Substitutions in a minibinder against THEM4

The target is the acyl-coenzyme A thioesterase THEM4 from Actinomadura soli, possibly a single domain of the full protein.

Target sequence: MPGMPMSKDGPPAFPAGEFTFGPVYEGPPSYAHGGVSALVLDQVLGMAAAATGTPGMTATLELRYRRPTPLRVPLLVEAKASRVEGRKVYAAGTIAAPDGRVTVEATAMFVMPQRFVTSQY

The site runs from the target's N-terminal loop, across a strand and a largely nonpolar helical surface, to its C-terminal tail. The binder, 70 residues long, lays a five-stranded sheet over it.

Starting binder: MRLLWRRTIRRRDGSVAFELAYYEDGDRIRNRATWIDDDGRRTIDTIDLEPLPSGKRWRIVSISRERVDQ

Predicted complex (target, then binder):
């Protein structure tokens, strides 16, 4: 049984995952709605950011729609936290089509509420 | 469902504000992020994963958010 990689001192990195949009998420004919792509990326980027130990709410989410994102095919979704700066966590991620071409790029910054106290674990 | 890893974040008054937890359930992994407000209301973000045959990649089975009032 495969398991998530585990670091000694923290959560496993969020792995690259496959995700498929069903037809209910159609925006342009035959393609996923750009807003739903944004929702998916916000969720996975937020999870990646929280895994650093500094969970935050989305302050910025910037997307670049490189190509239409197809429905009904497995898409590769990646997300990685890149930098923790006090209460700010920066993250970046992508959605790619099965041919390997990126359809959506995202960068985000999440801000931990000031009243939260970071864990020593 | 078996807990694999957990981290809690507290407020200055010691109350729990956020929990990130990873669980194993059969061949699935559940990533759960729980935000807890001052009134105890919870917002739970969940990403469920299952392994693909190669063992190197995961299928995202679901991405969901739910709100649990008091």
């Amino acid at each position: 049984m495969p398991g998530m990689p585990m670091s000694k001192d923290g959560p496993p990195a969020f792995p690259a995952g496959e995700f498929t949009f069903g037809p209910v998420y159609e925006g342009p004919p035959s393609y996923a709605h750009g807003g739903v792509s944004a929702l998916v990326l916000d969720q996975v980027l937020g999870m990646a950011a929280a895994a650093t130990g500094t969970p935050g709410m989305t302050a910025t989410l910037e997307l670049r729609y490189r190509r239409p994102t197809p429905l009904r095919v497995p898409l590769l979704v990646e997300a990685k936290a890149s930098r923790v700066e006090g209460r700010k966590v920066y993250a970046a991620g992508t959605i790619a089509a099965p041919d390997g071409r990126v359809t959506v790029e995202a960068t985000a910054m999440f801000v931990m509420p000031q009243r939260f106290v970071t864990s020593q674990y | 469902m078996r807990l694999l890893w957990r981290r809690t974040i507290r407020r200055r008054d010691g109350s729990v504000a956020f929990e990130l937890a990873y669980y194993e359930d059969g061949d699935r992994i559940r990533n759960r992020a729980t935000w807890i407000d001052d009134d105890g209301r919870r917002t739970i973000d969940t990403i469920d994963l299952e392994p693909l045959p190669s063992g190197k990649r995961w299928r995202i089975v679901s991405i969901s958010r739910e709100r649990v009032d008091q």

All structures and outcomes here are in silico predictions, and none has been measured. Each step makes substitutions in the parent, the best binder up to that point, and is compared with it.

Step 1. E24R/R57V ranks better. In the binder's loop before strand 5, R57 contacts only target L76, whereas valine also fits against target A16 and E18. Binder W58 gains a backbone hydrogen bond to target A16, so the compact side chain may help this segment settle. Position 24 is marginal before and after, grazing target M1 and then G3. Neither substitution can be credited alone, and both carry forward.

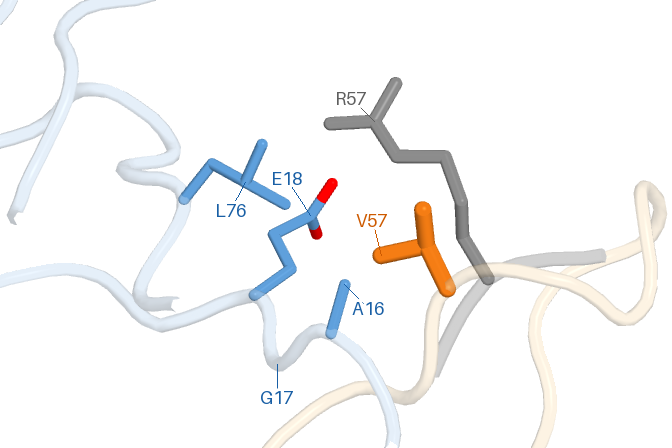
R57V beside target A16, G17, E18 and L76, with the old side chain gray, the new one orange and target residues blue. Each close-up shows one of several predicted models, with close polar atoms joined by dashes; only those that persist from model to model count as bonds in the text.

Step 2. L49W makes the modelled interaction much stronger. The parent's leucine, on strand 4, reaches only target P15, while tryptophan spans target M4, F14, P15 and G17. Its broad ring probably suits this patch, where a proline, an aromatic ring and exposed glycine backbone offer surface to bury. Binder I60 loses contact with target F19. This design becomes the parent.

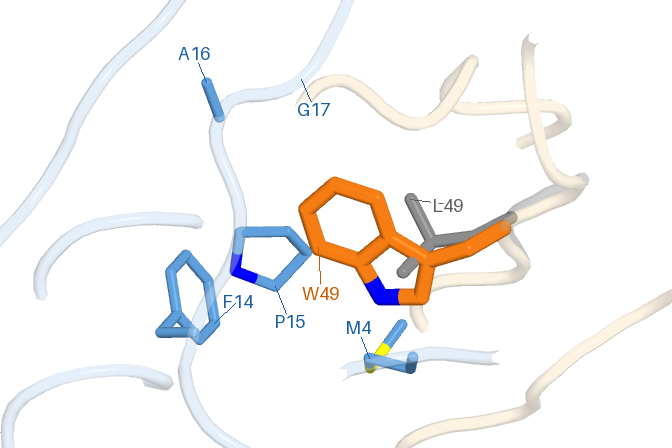
L49W with target M4, F14, P15, A16 and G17.

Step 3. N31P ranks worse and is dropped. Asparagine and proline both rest on target M47, so the contacts do not explain the result. Proline lacks a backbone NH and restricts the chain's geometry, which may disturb the binder's strand 3.

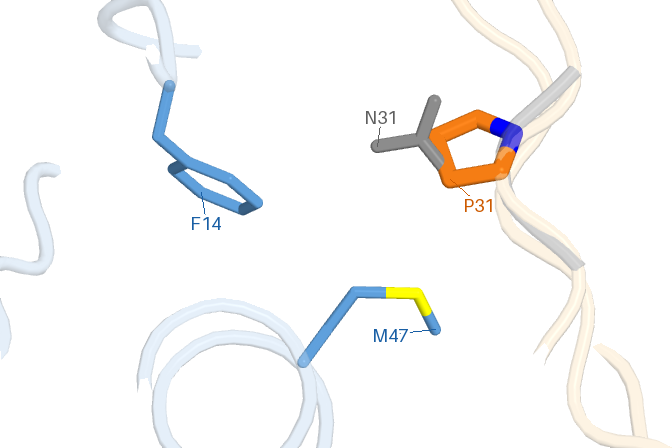
N31P with target F14 and M47.

Step 4. T8E/L52A is predicted to be strongly deleterious. The binder's loop residue L52 lies against target E18, which alanine only brushes, and nearby binder W49, V57 and W58 lose target M4, L76 and G3, respectively. Position 8 goes from no lasting contact to grazing target S119. Lost packing around the loop is a plausible cause, though the substitutions are not separated. The parent stays.

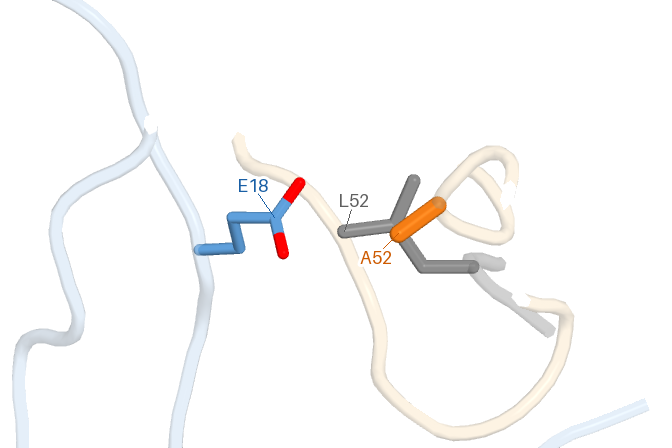
L52A near target E18, with the old binder superimposed on the new pose.

Step 5. A17V lowers predicted affinity and is not kept. Either side chain on strand 2 meets target F116, but with valine, binder R10 and R12 lose their backbone hydrogen bonds to target V117 and R115. The added bulk seems to displace the target's tail, and new contacts, including binder F18 with target F116, apparently do not compensate.

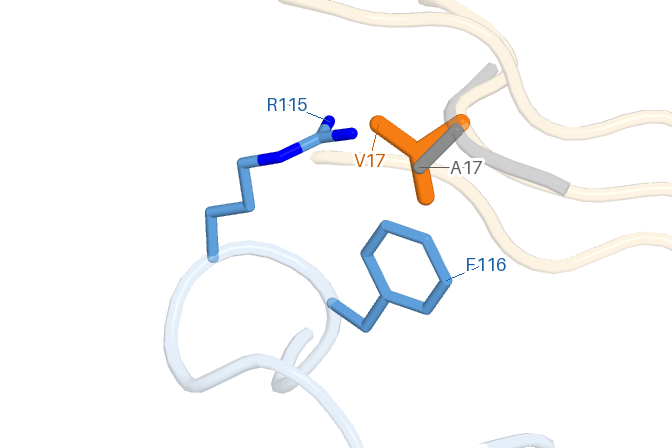
A17V with target R115 and F116.

Step 6. L52Y is predicted to destabilize the complex. Tyrosine keeps the contact with target E18 and adds a hydrogen bond to it. However, binder I29 and W49 both lose target M4, and binder V57 loses target E18. An exposed hydrogen bond may be worth less than the packing disturbed around it. Leucine is retained.

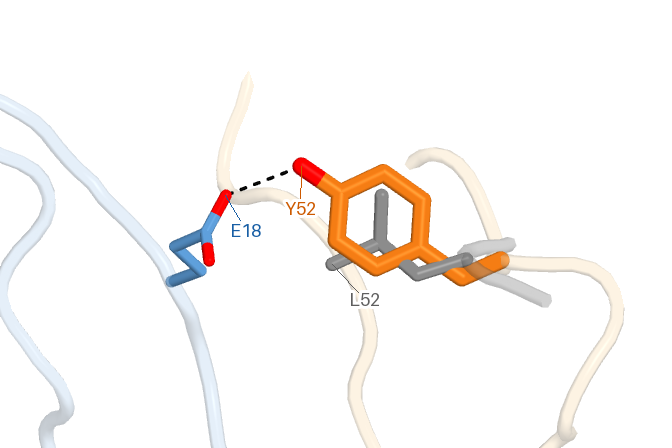
L52Y beside target E18.

Step 7. R11L/A17L ranks far worse. Replacing binder R11 removes a like charge near target R115, and the leucine only skims target S119. Binder L17 still meets target F116, but the backbone hydrogen bonds from binder R10 and R12 to target V117 and R115 disappear, as with A17V. This again suggests crowding at position 17, while the effect of R11L alone is unknown. Neither is kept.

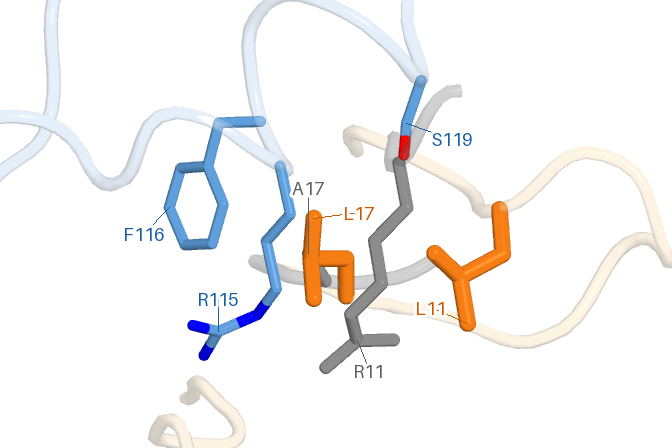
A17L and R11L with target R115, F116 and S119.

Step 8. With N31P/D45N, the modelled interaction gets much weaker. Proline keeps target M47 and adds F14, while position 45, on strand 4, stays at the fringe of target Q43 and M47. The drop exceeds that for N31P alone, suggesting that D45N adds a cost the contacts do not reveal. The parent is unchanged.

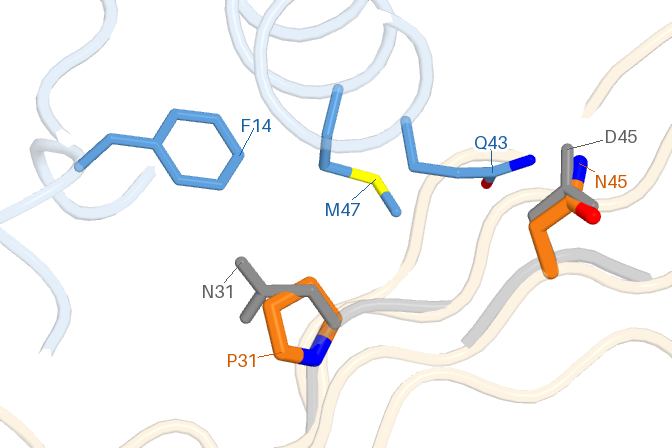
N31P and D45N with target F14, Q43 and M47.

Step 9. F18M gives a much lower predicted affinity and is discarded. On strand 2, the binder's phenylalanine covers target A50 and P55. Methionine holds only P55, and binder L20 loses target A51 as well. Such small target side chains probably favor a broad, rigid ring over a narrow, flexible chain.

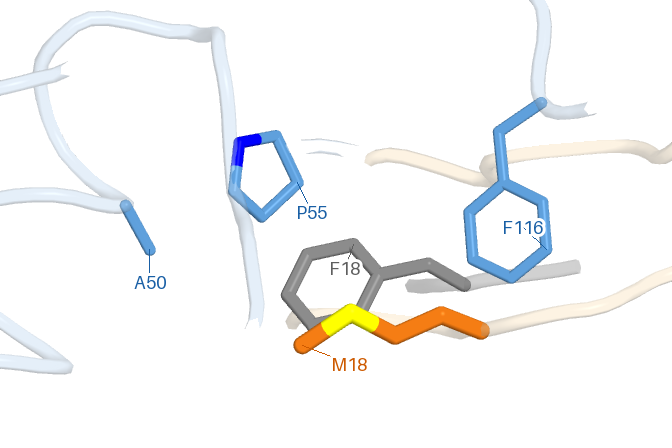
F18M with target A50, P55 and F116.

Step 10. D45F/W49F is predicted to destabilize the complex substantially. Binder F45 makes firmer contact with target Q43 than the aspartate does. Binder F49 retains target M4, F14 and P15 but falls short of G17, and binder V57 loses target E18. The smaller ring may underfill the patch, though losing the aspartate could also matter. Both substitutions are dropped.

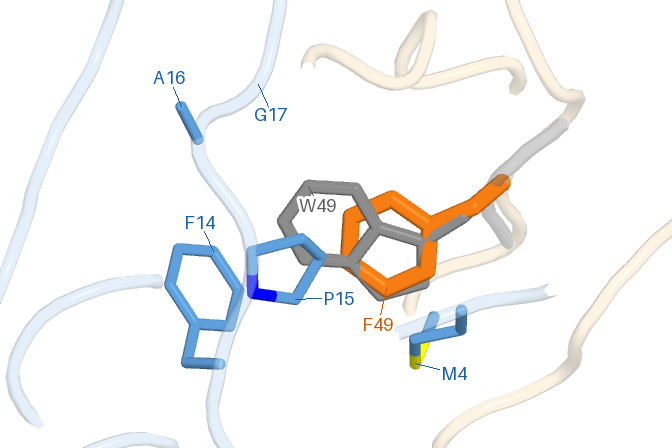
W49F with target M4, F14, P15, A16 and G17.

Step 11. A17V/W35P ranks far below the parent, which stands. Binder W35, on strand 3, lies across target P55, G56 and F116, whereas proline makes no persistent contact. Valine again meets target F116, and binder R12 loses its backbone hydrogen bond to target R115. Since A17V alone costs less, removing the tryptophan or straining its strand probably adds to the loss.

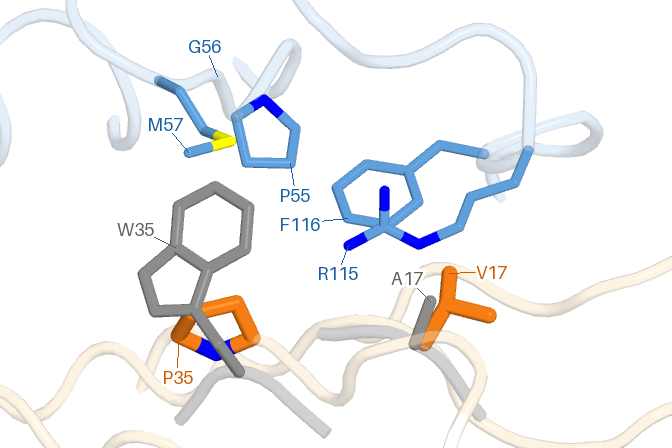
W35P and A17V with target P55, G56, M57, R115 and F116.

Step 12. R7V ranks far worse and is set aside. The arginine on strand 1 leans on target G53, but the valine variant cannot be placed reliably on the target, so its contacts are unknown. Arginine's reach or charge may matter, although its modest contact does not explain so large an effect.

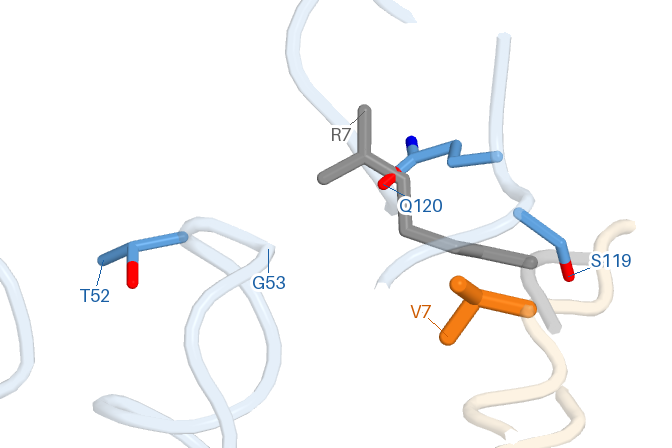
R7V near target T52, G53, S119 and Q120.

Step 13. I47R/R59Y is predicted to be highly deleterious, and the parent remains. In the parent, binder I47 on strand 4 sits against target V44 and M47, while binder R59 on strand 5 grazes target E18. The variant's binding mode is too uncertain to interpret. Putting a charge against a nonpolar helix is a likely problem, but R59Y may contribute.

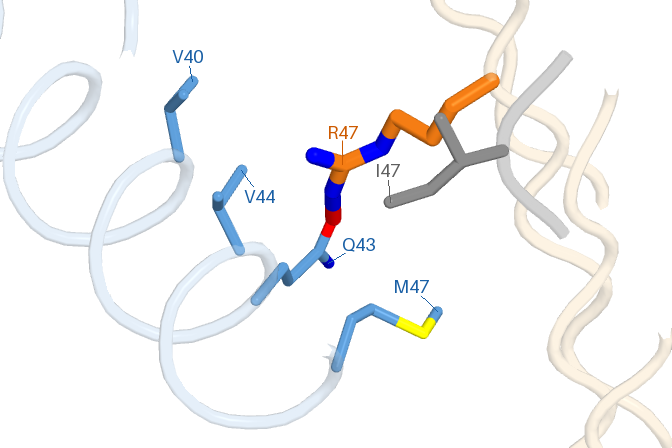
I47R near target V40, Q43, V44 and M47.

Step 14. R12Y/I47V greatly weakens the modelled interaction. Tyrosine lies against target R115 and V117 but lacks the hydrogen bonds that binder R12 makes to the backbone of target Q114 and R115. The shorter V47 keeps target M47 and loses V44, and binder A33 loses target M47. Either the lost polar anchoring or the looser helix packing could be responsible. Neither substitution carries forward.

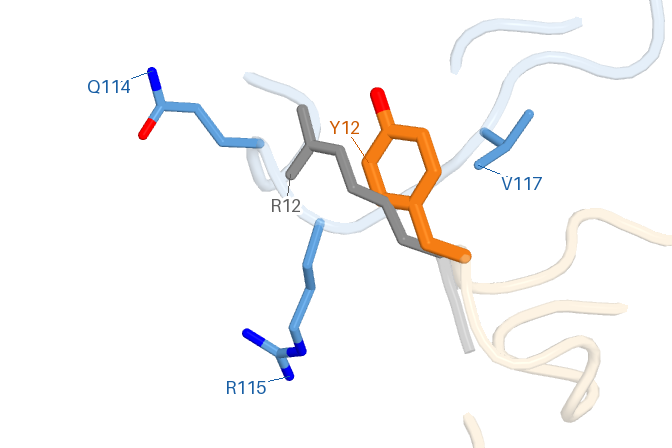
R12Y with target Q114, R115 and V117.

Step 15. M1E/T8E is predicted to be beneficial. Neither binder position holds a lasting target contact before or after, and the only gain is binder W5 against target Y121. The contacts say little about the cause, which could be an indirect effect of charge on the arginine-rich strand 1. T8E is evidently tolerated here, casting more suspicion on L52A in step 4. The pair joins the parent.

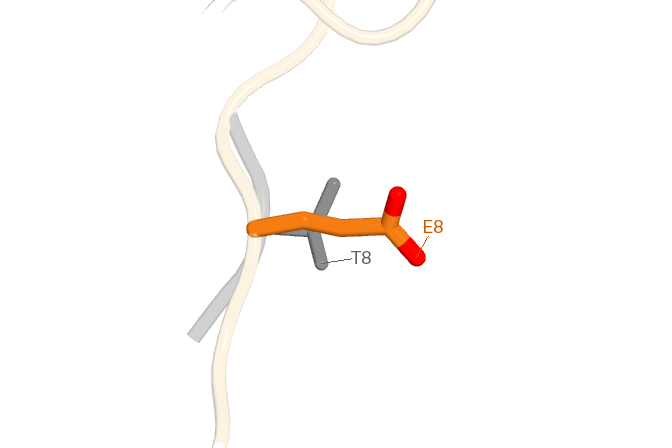
T8E, with no target residue close enough to be drawn.

Step 16. For W58K/I60A, predicted affinity is far lower. In the parent's strand 5, W58 covers target G3, M4 and P15, I60 meets target G17, and their backbones pair with target A16 and E18. The variant yields no trustworthy arrangement of the complex. Removing both hydrophobic side chains may undermine that pairing, though their separate roles are unresolved. The parent is kept.

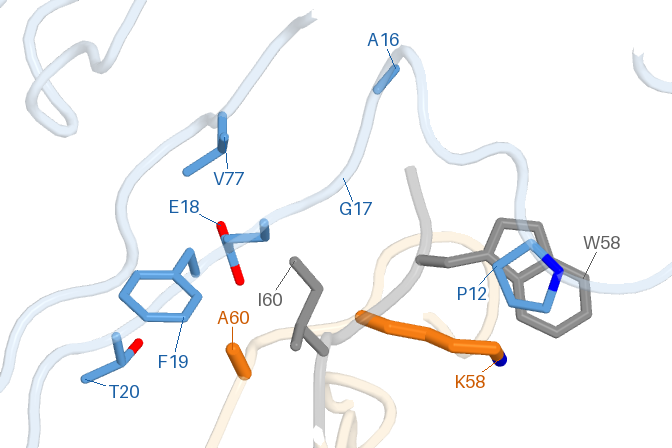
W58K and I60A near target P12, A16, G17, E18, F19, T20 and V77.

Step 17. D45N/L52A ranks much worse and is not adopted. Position 45 remains peripheral to target Q43 and M47, and alanine again nearly loses target E18. Binder W49 comes away from target M4 and P15, and binder V57 from target A16. The resemblance to step 4 suggests that leucine supports the neighboring packing, although D45N may share the cost.

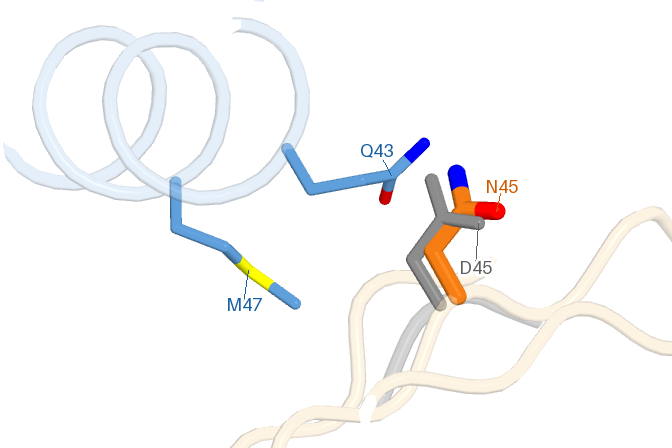
D45N with target Q43 and M47.

Step 18. E1M/W49F makes the modelled interaction considerably weaker, so the parent holds. Binder position 1 stays clear of the target with either residue. Phenylalanine at 49 keeps target M4 and F14 but gives up P15 and G17. Together with steps 2 and 10, this points to a need for the larger ring, though reversing M1E may also contribute.

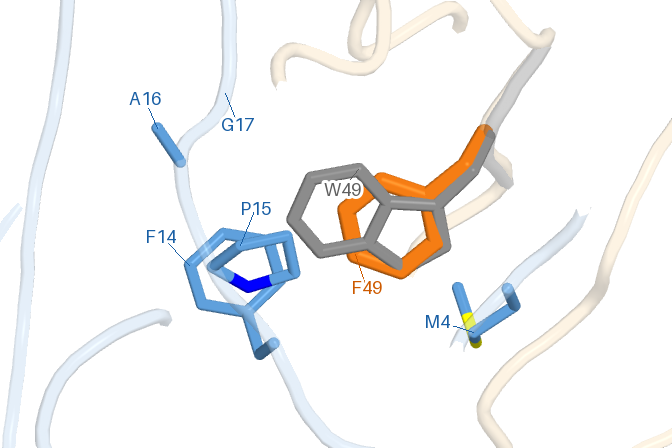
W49F with target M4, F14, P15, A16 and G17.

Step 19. D45N ranks worse and is dropped. Both side chains only brush target Q43 and M47, so local contacts offer no explanation. Farther away, binder R12 loses its hydrogen bond to target Q114, and binder Y22 loses target P11. The negative charge may help organize the binder, consistent with every variant that removes it ranking lower.

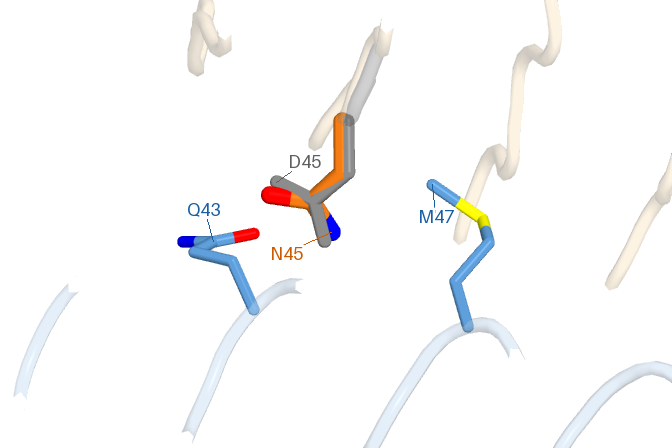
D45N beside target Q43 and M47.

The best design is the one from step 15, carrying M1E/T8E/E24R/L49W/R57V. It ranks far better than the starting binder, and its interface is predicted with confidence.

Final binder: ERLLWRREIRRRDGSVAFELAYYRDGDRIRNRATWIDDDGRRTIDTIDWEPLPSGKVWRIVSISRERVDQ

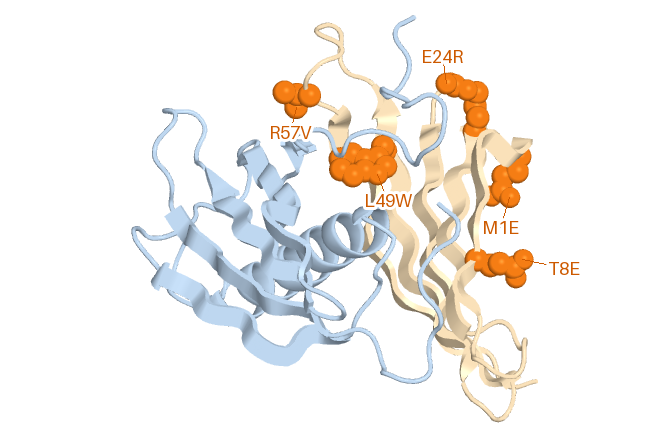
The final complex, with the target pale blue, the binder pale orange and side chains that differ from the start as orange spheres.

The predictions favor a binder that holds both ends of the target chain and covers the nonpolar surface between them. At the N-terminal end, the clearest preference is for a large aromatic at binder position 49, with tryptophan spanning target M4, F14, P15 and G17. Beside it, hydrophobic W58 and I60 pair through their backbones with target A16 and E18, V57 packs compactly, and R59 forms a salt bridge to target E18. Leucine fares best of the residues tried at 52.

In the middle, the modelled complex favors binder aromatics F18 and W35 around target P55, and nonpolar I47 against target V44 and M47, although only F18 is tested alone. At the tail, it favors a small residue at binder position 17, apparently leaving room for binder R10 and R12 to bond to the target's backbone. Binder R7 and D45 are worth keeping despite their sparse contacts, as is the E1/E8 pair. The predictions argue against proline in strand 3, extra bulk at 17, smaller side chains on the hydrophobic anchors, and adding a hydrogen bond at the expense of surrounding packing.